The target is a Lactobacillales protein annotated as a MarR family transcriptional regulator and cinnamoyl ester hydrolase.

Target sequence: MDQECGVSKVMDIFGGKWKLKILWIICNHEGIRFNQLRREVNGITNVMLTRSLELLMEHNLVIRKDFQTIPPHVEYYLTKKGEDLVPFMQQLDLWGRENL

Starting antibody Fv, numbered sequentially along each chain: VH: DVQLQESGPSLVKPSQTLSLTCSVTGDVKRIYRLSWIRKFPGNRLEYMGFVDRDDFTFYNPSLKSRISITRDTSKNQYYLDLNSVTTEDTATYYCANGNFNYWGQGTLVTVSA VL: DIVLTQSPATLSVTPGNSVSLSCRASQSVSDELHWYQQKSHESPRLLIKYASTLESGIPSRFSGSGSGTDFTLSINSVETEDFGMYFCQQSNDILRTFGGGTKLEIK

Computed backbone of the complex, before any changes:
């Protein structure tokens, strides 16, 4: 696959089982906590969710907001770059519901 | 599409509790977090807080001891209670989702004797 | 609290001309700055999210720029339906705050 292939670049980030699904669930919430996200990504372990979020944050698709409360309260949001993917994920969801 | 609509009394006496309802219709599953915002005379907007689907709440620290935001999922309704009101609580009250891209029409509440 | 200061408070413009509205944050909000329009007797309407992303259904004559502490909403070739109030709002903190608003009125 040549370096300029956009699908190949997408697969380098989203080639695993969890990351696109995580992104989809975050976009359907208006701030989501780690335990909420883990419950909604059925079957994911804490380790896999942590690693997936770290990768998504490295690519500036997700941002972690620490509200610095006691007890601690942390939420995950899409960044601007992550929000750009929402229309594509919506089309993929529609296609999946209709064809699979 | 989802629709939000505020309802409740338009006049409340000082020291009483202001109680408002936000009713959600249409695509109610799009509401993950329900926020309350108020607009004072003079066009100043103040974020009051939210409740989410896990019943987690955040309240503006300036209102913390007076505010309660709750919900009833069976009725798709969200509630704002603001205790011990004064004339300074006179404002137009809005409900909105967490990203503020859906808003109710707003309801003016006047606090006066 | 993160304070957002909007300027000017009132902006008079002849339809067809272009304008820029300013919003300054008291500390960095990264790109977590959003713009709303509110016309008389209406609720606020989201125009721009994350400093520069146009909300679906909003005319392309609206655009946003900036990051950190200084943000601009631009309206290219103002139309008569654009008159009203404009607010910025930040989401960098769980305590969302709004700017004081800019009134856009006909000159």
């Amino acid at each position: 696959m040549d370096q300029e292939c956009g699908v190949s670049k997408v697969m380098d980030i989203f080639g695993g089982k969890w990351k696109l699904k995580i992104l989809w669930i975050i976009c359907n919430h208006e701030g989501i906590r780690f335990n909420q996200l883990r419950r909604e990504v059925n079957g994911i372990t804490n380790v896999m969710l942590t690693r997936s979020l770290e990768l998504l944050m490295e690519h500036n698709l997700v941002i972690r907001k620490d509200f610095q409360t006691i007890p601690p309260h942390v939420e995950y949001y899409l960044t601007k770059k992550g929000e750009d993917l929402v229309p594509f994920m919506q089309q993929l969801d529609l296609w999946g519901r209709e064809n699979l | 599409d989802v629709q939000l609509q505020e309802s409740g009394p338009s006049l409340v006496k000082p020291s009483q509790t202001l109680s408002l309802t936000c009713s959600v219709t249409g695509d109610v599953k799009r509401i993950y977090r329900l926020s309350w915002i108020r607009k004072f005379p003079g066009n100043r907007l103040e974020y009051m807080g939210f409740v989410d689907r896990d019943d987690f709440t955040f309240y503006n620290p300036s209102l913390k001891s007076r505010i309660s935001i709750t919900r009833d999922t069976s009725k798709n309704q969200y509630y704002l209670d603001l205790n011990s009101v004064t004339t300074e609580d006179t404002a137009t009250y809005y409900c909105a989702n967490g990203n503020f891209n859906y808003w109710g029409q707003g309801t003016l509440v006047t606090v006066s004797a | 609290d993160i304070v957002l200061t909007q300027s000017p408070a009132t902006l008079s413009v002849t339809p067809g001309n272009s304008v820029s509205l300013s919003c300054r944050a008291s500390q960095s909000v990264s790109d977590e700055l959003h713009w709303y329009q509110q016309k008389s007797h209406e609720s606020p309407r989201l125009l721009i999210k994350y400093a520069s992303t146009l909300e679906s259904g909003i005319p392309s004559r609206f655009s946003g720029s900036g990051s950190g502490t200084d943000f601009t909403l631009s309206i290219n070739s103002v139309e008569t339906e654009d008159f009203g109030m404009y607010f910025c709002q930040q989401s960098n903190d769980i305590l969302r705050t709004f700017g004081g608003g800019t009134k856009l009125e006909i000159k």

Every structure and binding effect described here is a computed prediction, not a measurement.

## Step 1: Heavy-chain position 54

Heavy-chain Asp54Gly is predicted to destabilize the complex. In the starting design, our reference for now, this CDR-H2 aspartate forms salt bridges with the target's Arg33 and Arg39 and rests against its Gln36. Glycine has no side chain to pair with the arginines, which may be why the variant has no reliable docked position.

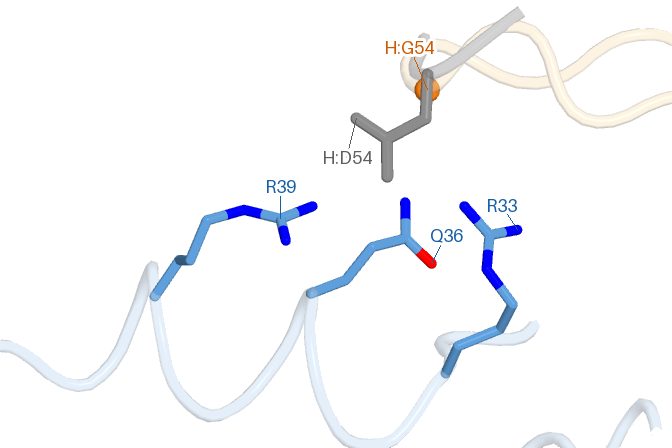
Heavy-chain Asp54Gly, overlaid on the reference pose near target Arg33, Gln36 and Arg39, with the old side chain gray, the new residue orange and target residues blue. Here and below, any dashes link polar atoms that lie close in one sampled model; the discussion ignores those that don't recur across predictions.

## Step 2: Heavy-chain positions 32 and 33

Heavy-chain Tyr32Lys + Arg33Lys, in CDR-H1, is predicted to stabilize the complex and becomes the reference. Lys32 keeps the tyrosine's contact with target His29 but lets go of Asn28. Lys33 preserves the salt bridge to target Glu75 and hydrogen bonds to Tyr77 and the Glu30 backbone, while losing some backbone bonding, including to Gly31.

The surroundings shift too. Heavy-chain Phe50 and Phe56 now meet target Phe67, with Phe56 leaving target Arg33. Heavy-chain Asp52 ends up near the like-charged target Glu75, and light-chain Arg96 loses its hydrogen bond to target Tyr77. The new aromatic packing may outweigh these costs, but neither change can be credited alone.

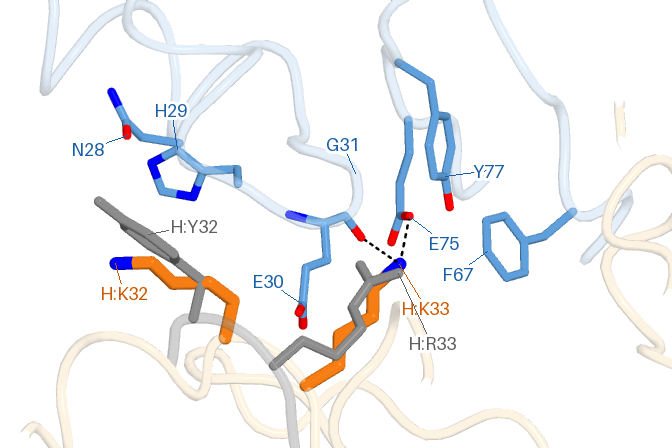
Heavy-chain Tyr32Lys + Arg33Lys with target Asn28 to Gly31, Phe67, Glu75 and Tyr77.

## Step 3: Heavy-chain positions 32 and 98

With heavy-chain Lys32Ser + Gly98Asn, the predicted complex is less stable. Ser32 still touches target His29 and adds a hydrogen bond to the Glu30 backbone. In CDR-H3, Gly98 bonded to target Glu30 through its own backbone, whereas Asn98 bonds to that residue's backbone. Heavy-chain Lys33 and Arg53 also gain hydrogen bonds, to target Gly31 and His29 respectively. These contacts do not explain the setback, and the reference stays.

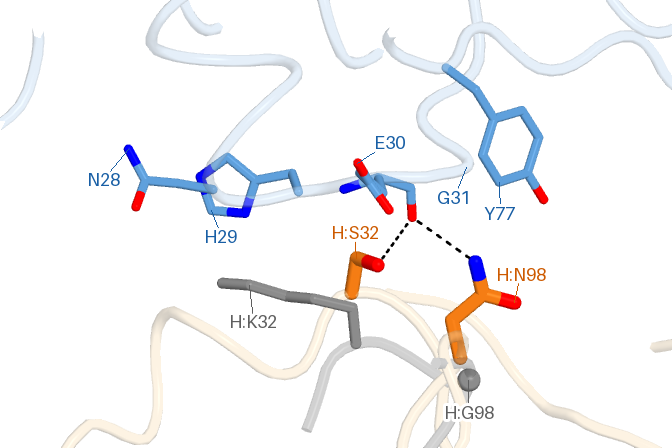
Heavy-chain Lys32Ser + Gly98Asn beside target Asn28 to Gly31 and Tyr77.

## Step 4: Light-chain positions 31 and 96

Light-chain Asp31Trp + Arg96Val is predicted to destabilize the complex severely, leaving no trustworthy pose. Asp31, in CDR-L1, lies against target Lys80, while Arg96, in CDR-L3, only grazes target Tyr77. Replacing a small acid with a bulky ring beside a lysine could be costly, though the loss of the arginine may matter too.

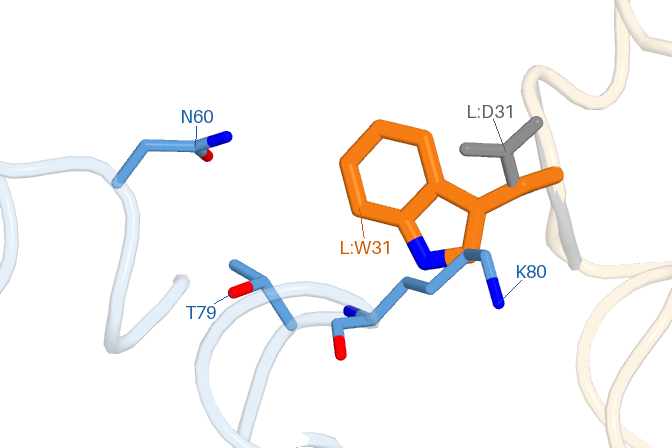
Light-chain Asp31Trp, overlaid on the reference pose near target Asn60, Thr79 and Lys80.

## Step 5: Heavy-chain position 99

A large predicted destabilization follows heavy-chain Asn99Asp. The CDR-H3 asparagine sits against target Glu30, and the variant cannot be placed with confidence. Aspartate is nearly the same shape but negatively charged, so repulsion from the glutamate is the likely cause.

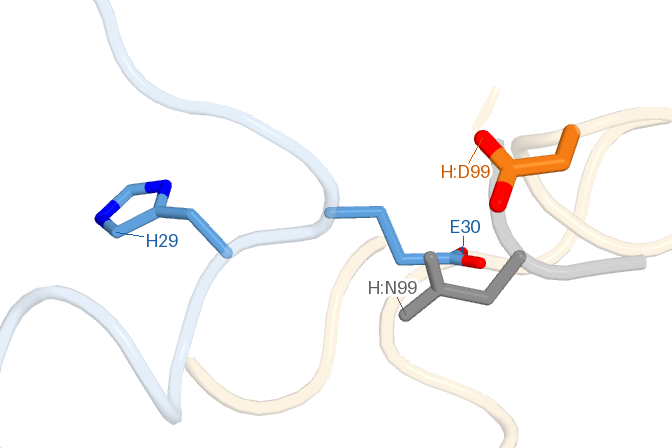
Heavy-chain Asn99Asp next to target His29 and Glu30.

## Step 6: Heavy-chain positions 52 and 98

Heavy-chain Asp52Ser + Gly98Asn is predicted to destabilize the complex greatly, and its docking is uncertain. Removing the CDR-H2 aspartate should ease repulsion from target Glu75, but any such benefit is hidden. The pair also replaces the glycine whose backbone bonds to target Glu30. Asn98 appeared in step 3 as well, which makes it a suspect, although it is not tested alone.

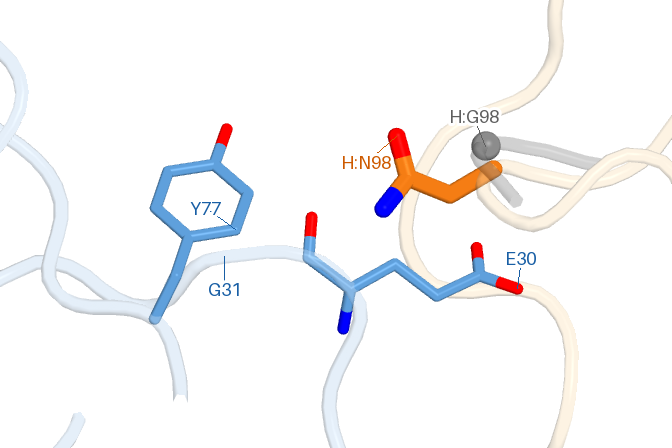
Heavy-chain Gly98Asn, overlaid on the reference pose near target Glu30, Gly31 and Tyr77.

## Step 7: Heavy-chain position 33 and light-chain position 50

Combining heavy-chain Lys33Leu + light-chain Tyr50Lys sharply lowers predicted stability, and no dependable pose emerges. Leucine's side chain cannot reproduce the lysine's salt bridge to target Glu75 or its hydrogen bonds to Tyr77 and the Glu30 backbone. In CDR-L2, a ring that lay against target Lys80 and Glu83 gives way to a positive charge that could repel Lys80. Either change could be responsible.

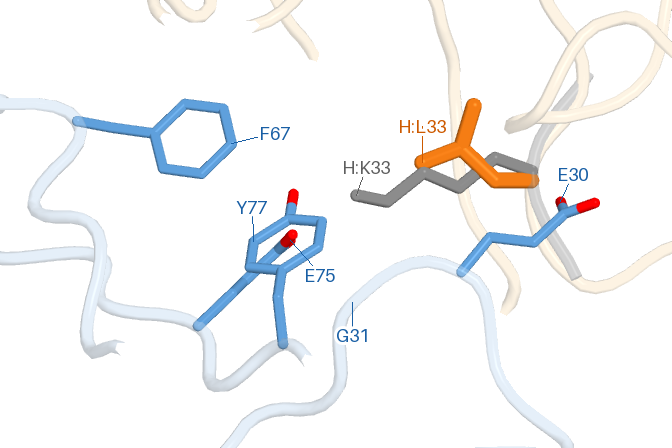
Heavy-chain Lys33Leu, overlaid on the reference pose among target Glu30, Gly31, Phe67, Glu75 and Tyr77.

## Step 8: Heavy-chain position 56

Heavy-chain Phe56His is predicted to destabilize the complex. The CDR-H2 phenylalanine nestles against target Phe67 and His73. Histidine leaves both, instead touching and hydrogen bonding to target Arg33. That polar contact seems a poor trade for nonpolar packing against the two rings.

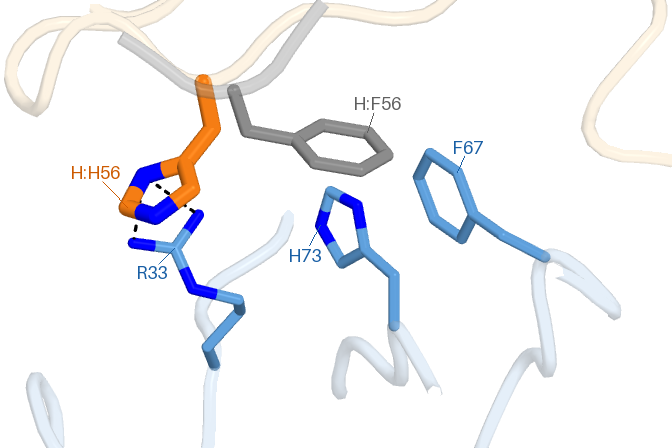
Heavy-chain Phe56His with target Arg33, Phe67 and His73.

## Step 9: Heavy-chain positions 97 and 98

Heavy-chain Asn97Gly + Gly98Leu leaves predicted stability about the same, so the reference is kept. Asn97 packs against target Glu30 and hydrogen bonds to it, while Gly97 hardly reaches it. Leu98 keeps the backbone hydrogen bond to that glutamate and adds packing. The gain may offset the loss, and position 98 can evidently hold a side chain in this setting.

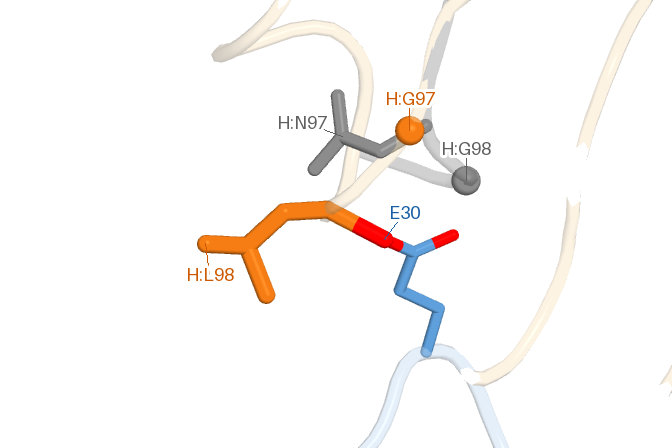
Heavy-chain Asn97Gly + Gly98Leu around target Glu30, with the reference binder overlaid on the new pose.

## Step 10: Light-chain position 52

The complex is predicted to be destabilized by light-chain Ser52Glu. The CDR-L2 serine hydrogen bonds to target Lys80, and glutamate replaces this with packing and a salt bridge. That looks attractive, so the contacts alone do not account for the result. Possibly the longer, charged side chain pays more for losing water and mobility than the bridge returns.

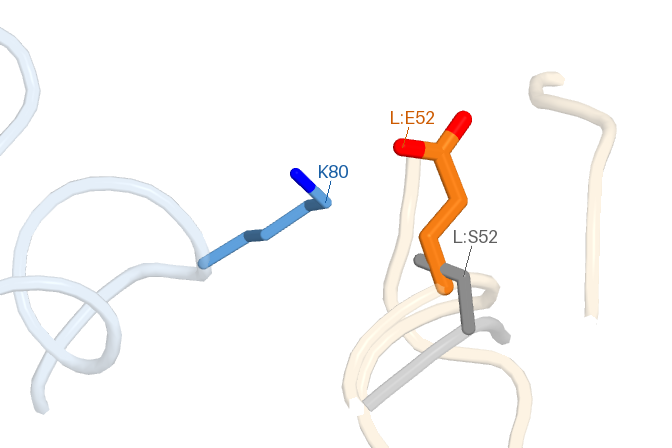
Light-chain Ser52Glu beside target Lys80.

## Step 11: Light-chain position 92

Light-chain Asn92Tyr is predicted to stabilize the complex and is carried forward. The CDR-L3 asparagine has no consistent contact with the target, whereas tyrosine just brushes target Lys65. A larger side chain may cover a little more surface, but so faint a contact is only a partial explanation.

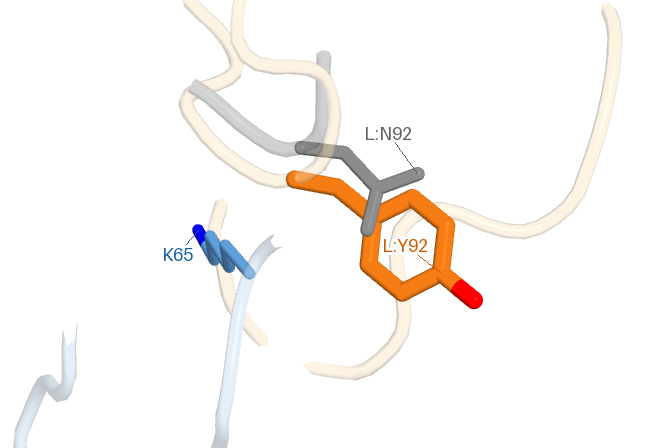
Light-chain Asn92Tyr near target Lys65.

## Step 12: Heavy-chain position 99

Tried on the updated reference, heavy-chain Asn99Asp is again predicted to destabilize the complex severely. Here Asn99 both leans on target Glu30 and hydrogen bonds to it through the backbone. With aspartate the pose is once more unreliable, supporting the idea that this glutamate resists a negative neighbor.

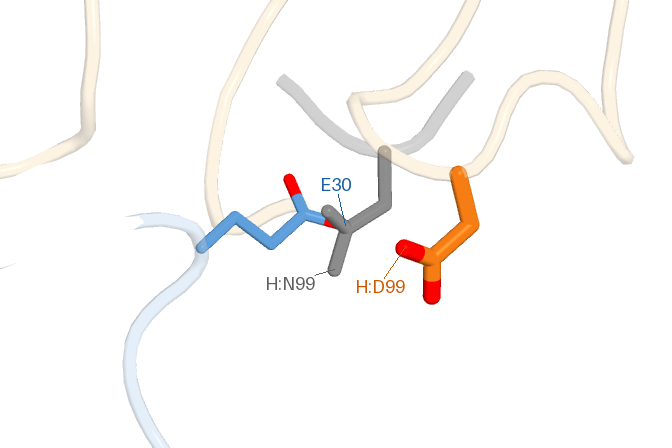
Heavy-chain Asn99Asp next to target Glu30.

## Step 13: Light-chain position 94

Light-chain Ile94Val raises predicted stability and joins the reference. The CDR-L3 isoleucine packs against target Phe67, while valine, one carbon smaller, meets both Phe67 and Lys65. Heavy-chain Lys33 also regains a hydrogen bond from its own backbone to target Glu30. Trimming the side chain may let the two surfaces settle together more snugly.

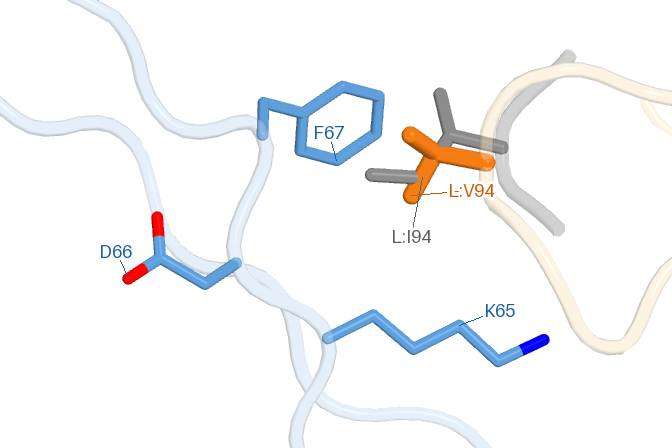
Light-chain Ile94Val with target Lys65, Asp66 and Phe67.

## Step 14: Heavy-chain positions 33 and 99

For heavy-chain Lys33Arg + Asn99Phe, the prediction is a destabilized complex. Arg33 keeps the salt bridge to target Glu75 and the bond to Glu30's backbone, and hydrogen bonds to Tyr77, but its own backbone no longer binds Glu30. Phe99 still touches that glutamate but loses the asparagine's hydrogen bonds to it, and heavy-chain Lys32 loses contact with it too. A looser hold on target Glu30 plausibly explains the pair's effect.

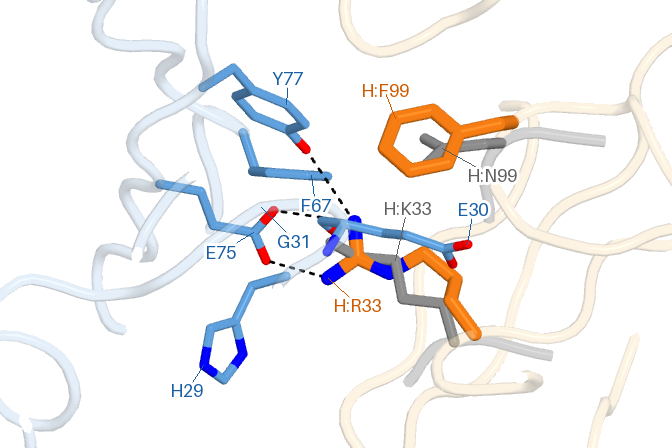
Heavy-chain Lys33Arg + Asn99Phe with target His29 to Gly31, Phe67, Glu75 and Tyr77.

## Step 15: Heavy-chain position 56 and light-chain position 52

Heavy-chain Phe56Tyr + light-chain Ser52Leu is predicted to destabilize the complex greatly, with no credible docking. Phe56 fits against target Phe67, Thr69 and His73, where an added hydroxyl might be hard to accommodate. Leucine, meanwhile, cannot make the serine's hydrogen bond to target Lys80. The two effects cannot be separated.

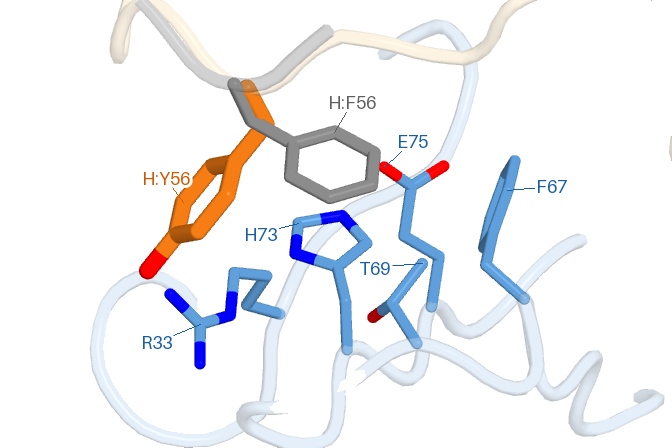
Heavy-chain Phe56Tyr, overlaid on the reference pose near target Arg33, Phe67, Thr69, His73 and Glu75.

## Step 16: Heavy-chain position 58 and light-chain position 92

Heavy-chain Phe58His + light-chain Tyr92Met is predicted to stabilize the complex and becomes the reference. In CDR-H2, histidine keeps the phenylalanine's contact with target Phe67. Tyr92 only skims target Ile63 and Lys65, whereas methionine packs against Ile63. A flexible, nonpolar chain should suit an isoleucine, though the gain belongs to the pair.

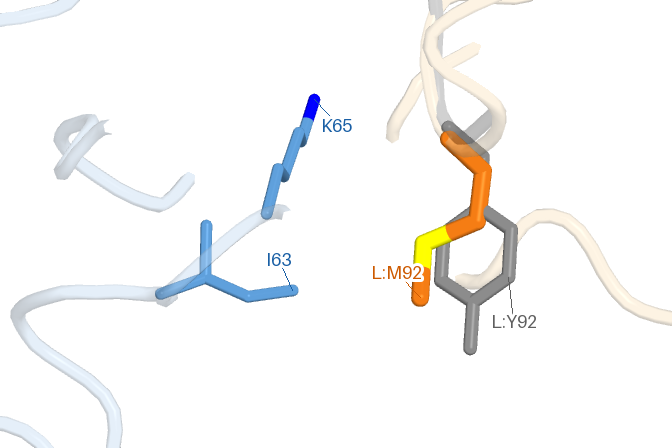
Light-chain Tyr92Met beside target Ile63 and Lys65.

## What the target wants

The best design comes from step 16 and is predicted to form a far more stable complex than the start, with a confidently modelled interface. It carries heavy-chain Tyr32Lys + Arg33Lys + Phe58His and light-chain Asn92Met + Ile94Val.

Final sequence: VH: DVQLQESGPSLVKPSQTLSLTCSVTGDVKRIKKLSWIRKFPGNRLEYMGFVDRDDFTHYNPSLKSRISITRDTSKNQYYLDLNSVTTEDTATYYCANGNFNYWGQGTLVTVSA VL: DIVLTQSPATLSVTPGNSVSLSCRASQSVSDELHWYQQKSHESPRLLIKYASTLESGIPSRFSGSGSGTDFTLSINSVETEDFGMYFCQQSMDVLRTFGGGTKLEIK

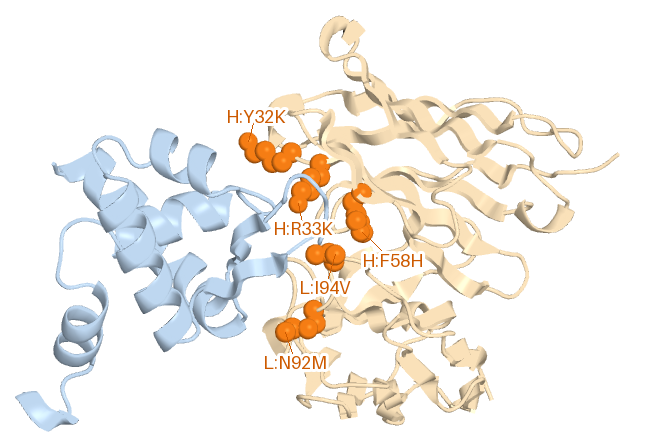
The final complex, with the target pale blue, the binder pale orange and side chains that differ from the start as orange spheres.

Around target Glu30, the predictions favor hydrogen bonds from heavy-chain Asn97 and the backbones of Lys33, Gly98 and Asn99, with Lys32 packed alongside. Heavy-chain position 33 suits a positive side chain that reaches target Glu75 and Tyr77. Target Phe67 calls for rings at heavy-chain positions 50, 56 and 58, particularly phenylalanine at 56, and a compact valine at light-chain position 94.

Elsewhere on the light chain, the favored design sets Met92 against target Ile63, and Glu32 and the Ser91 backbone against target Lys65. It surrounds target Lys80 with Asp31, Tyr50 and the small hydroxyl side chains of Ser52 and Thr53.

The predictions argue most strongly against aspartate at heavy-chain position 99. They also disfavor glycine at heavy-chain 54, histidine at heavy-chain 56 and glutamate at light-chain 52, and the latter two show that a new hydrogen bond or salt bridge need not improve on the contact it replaces.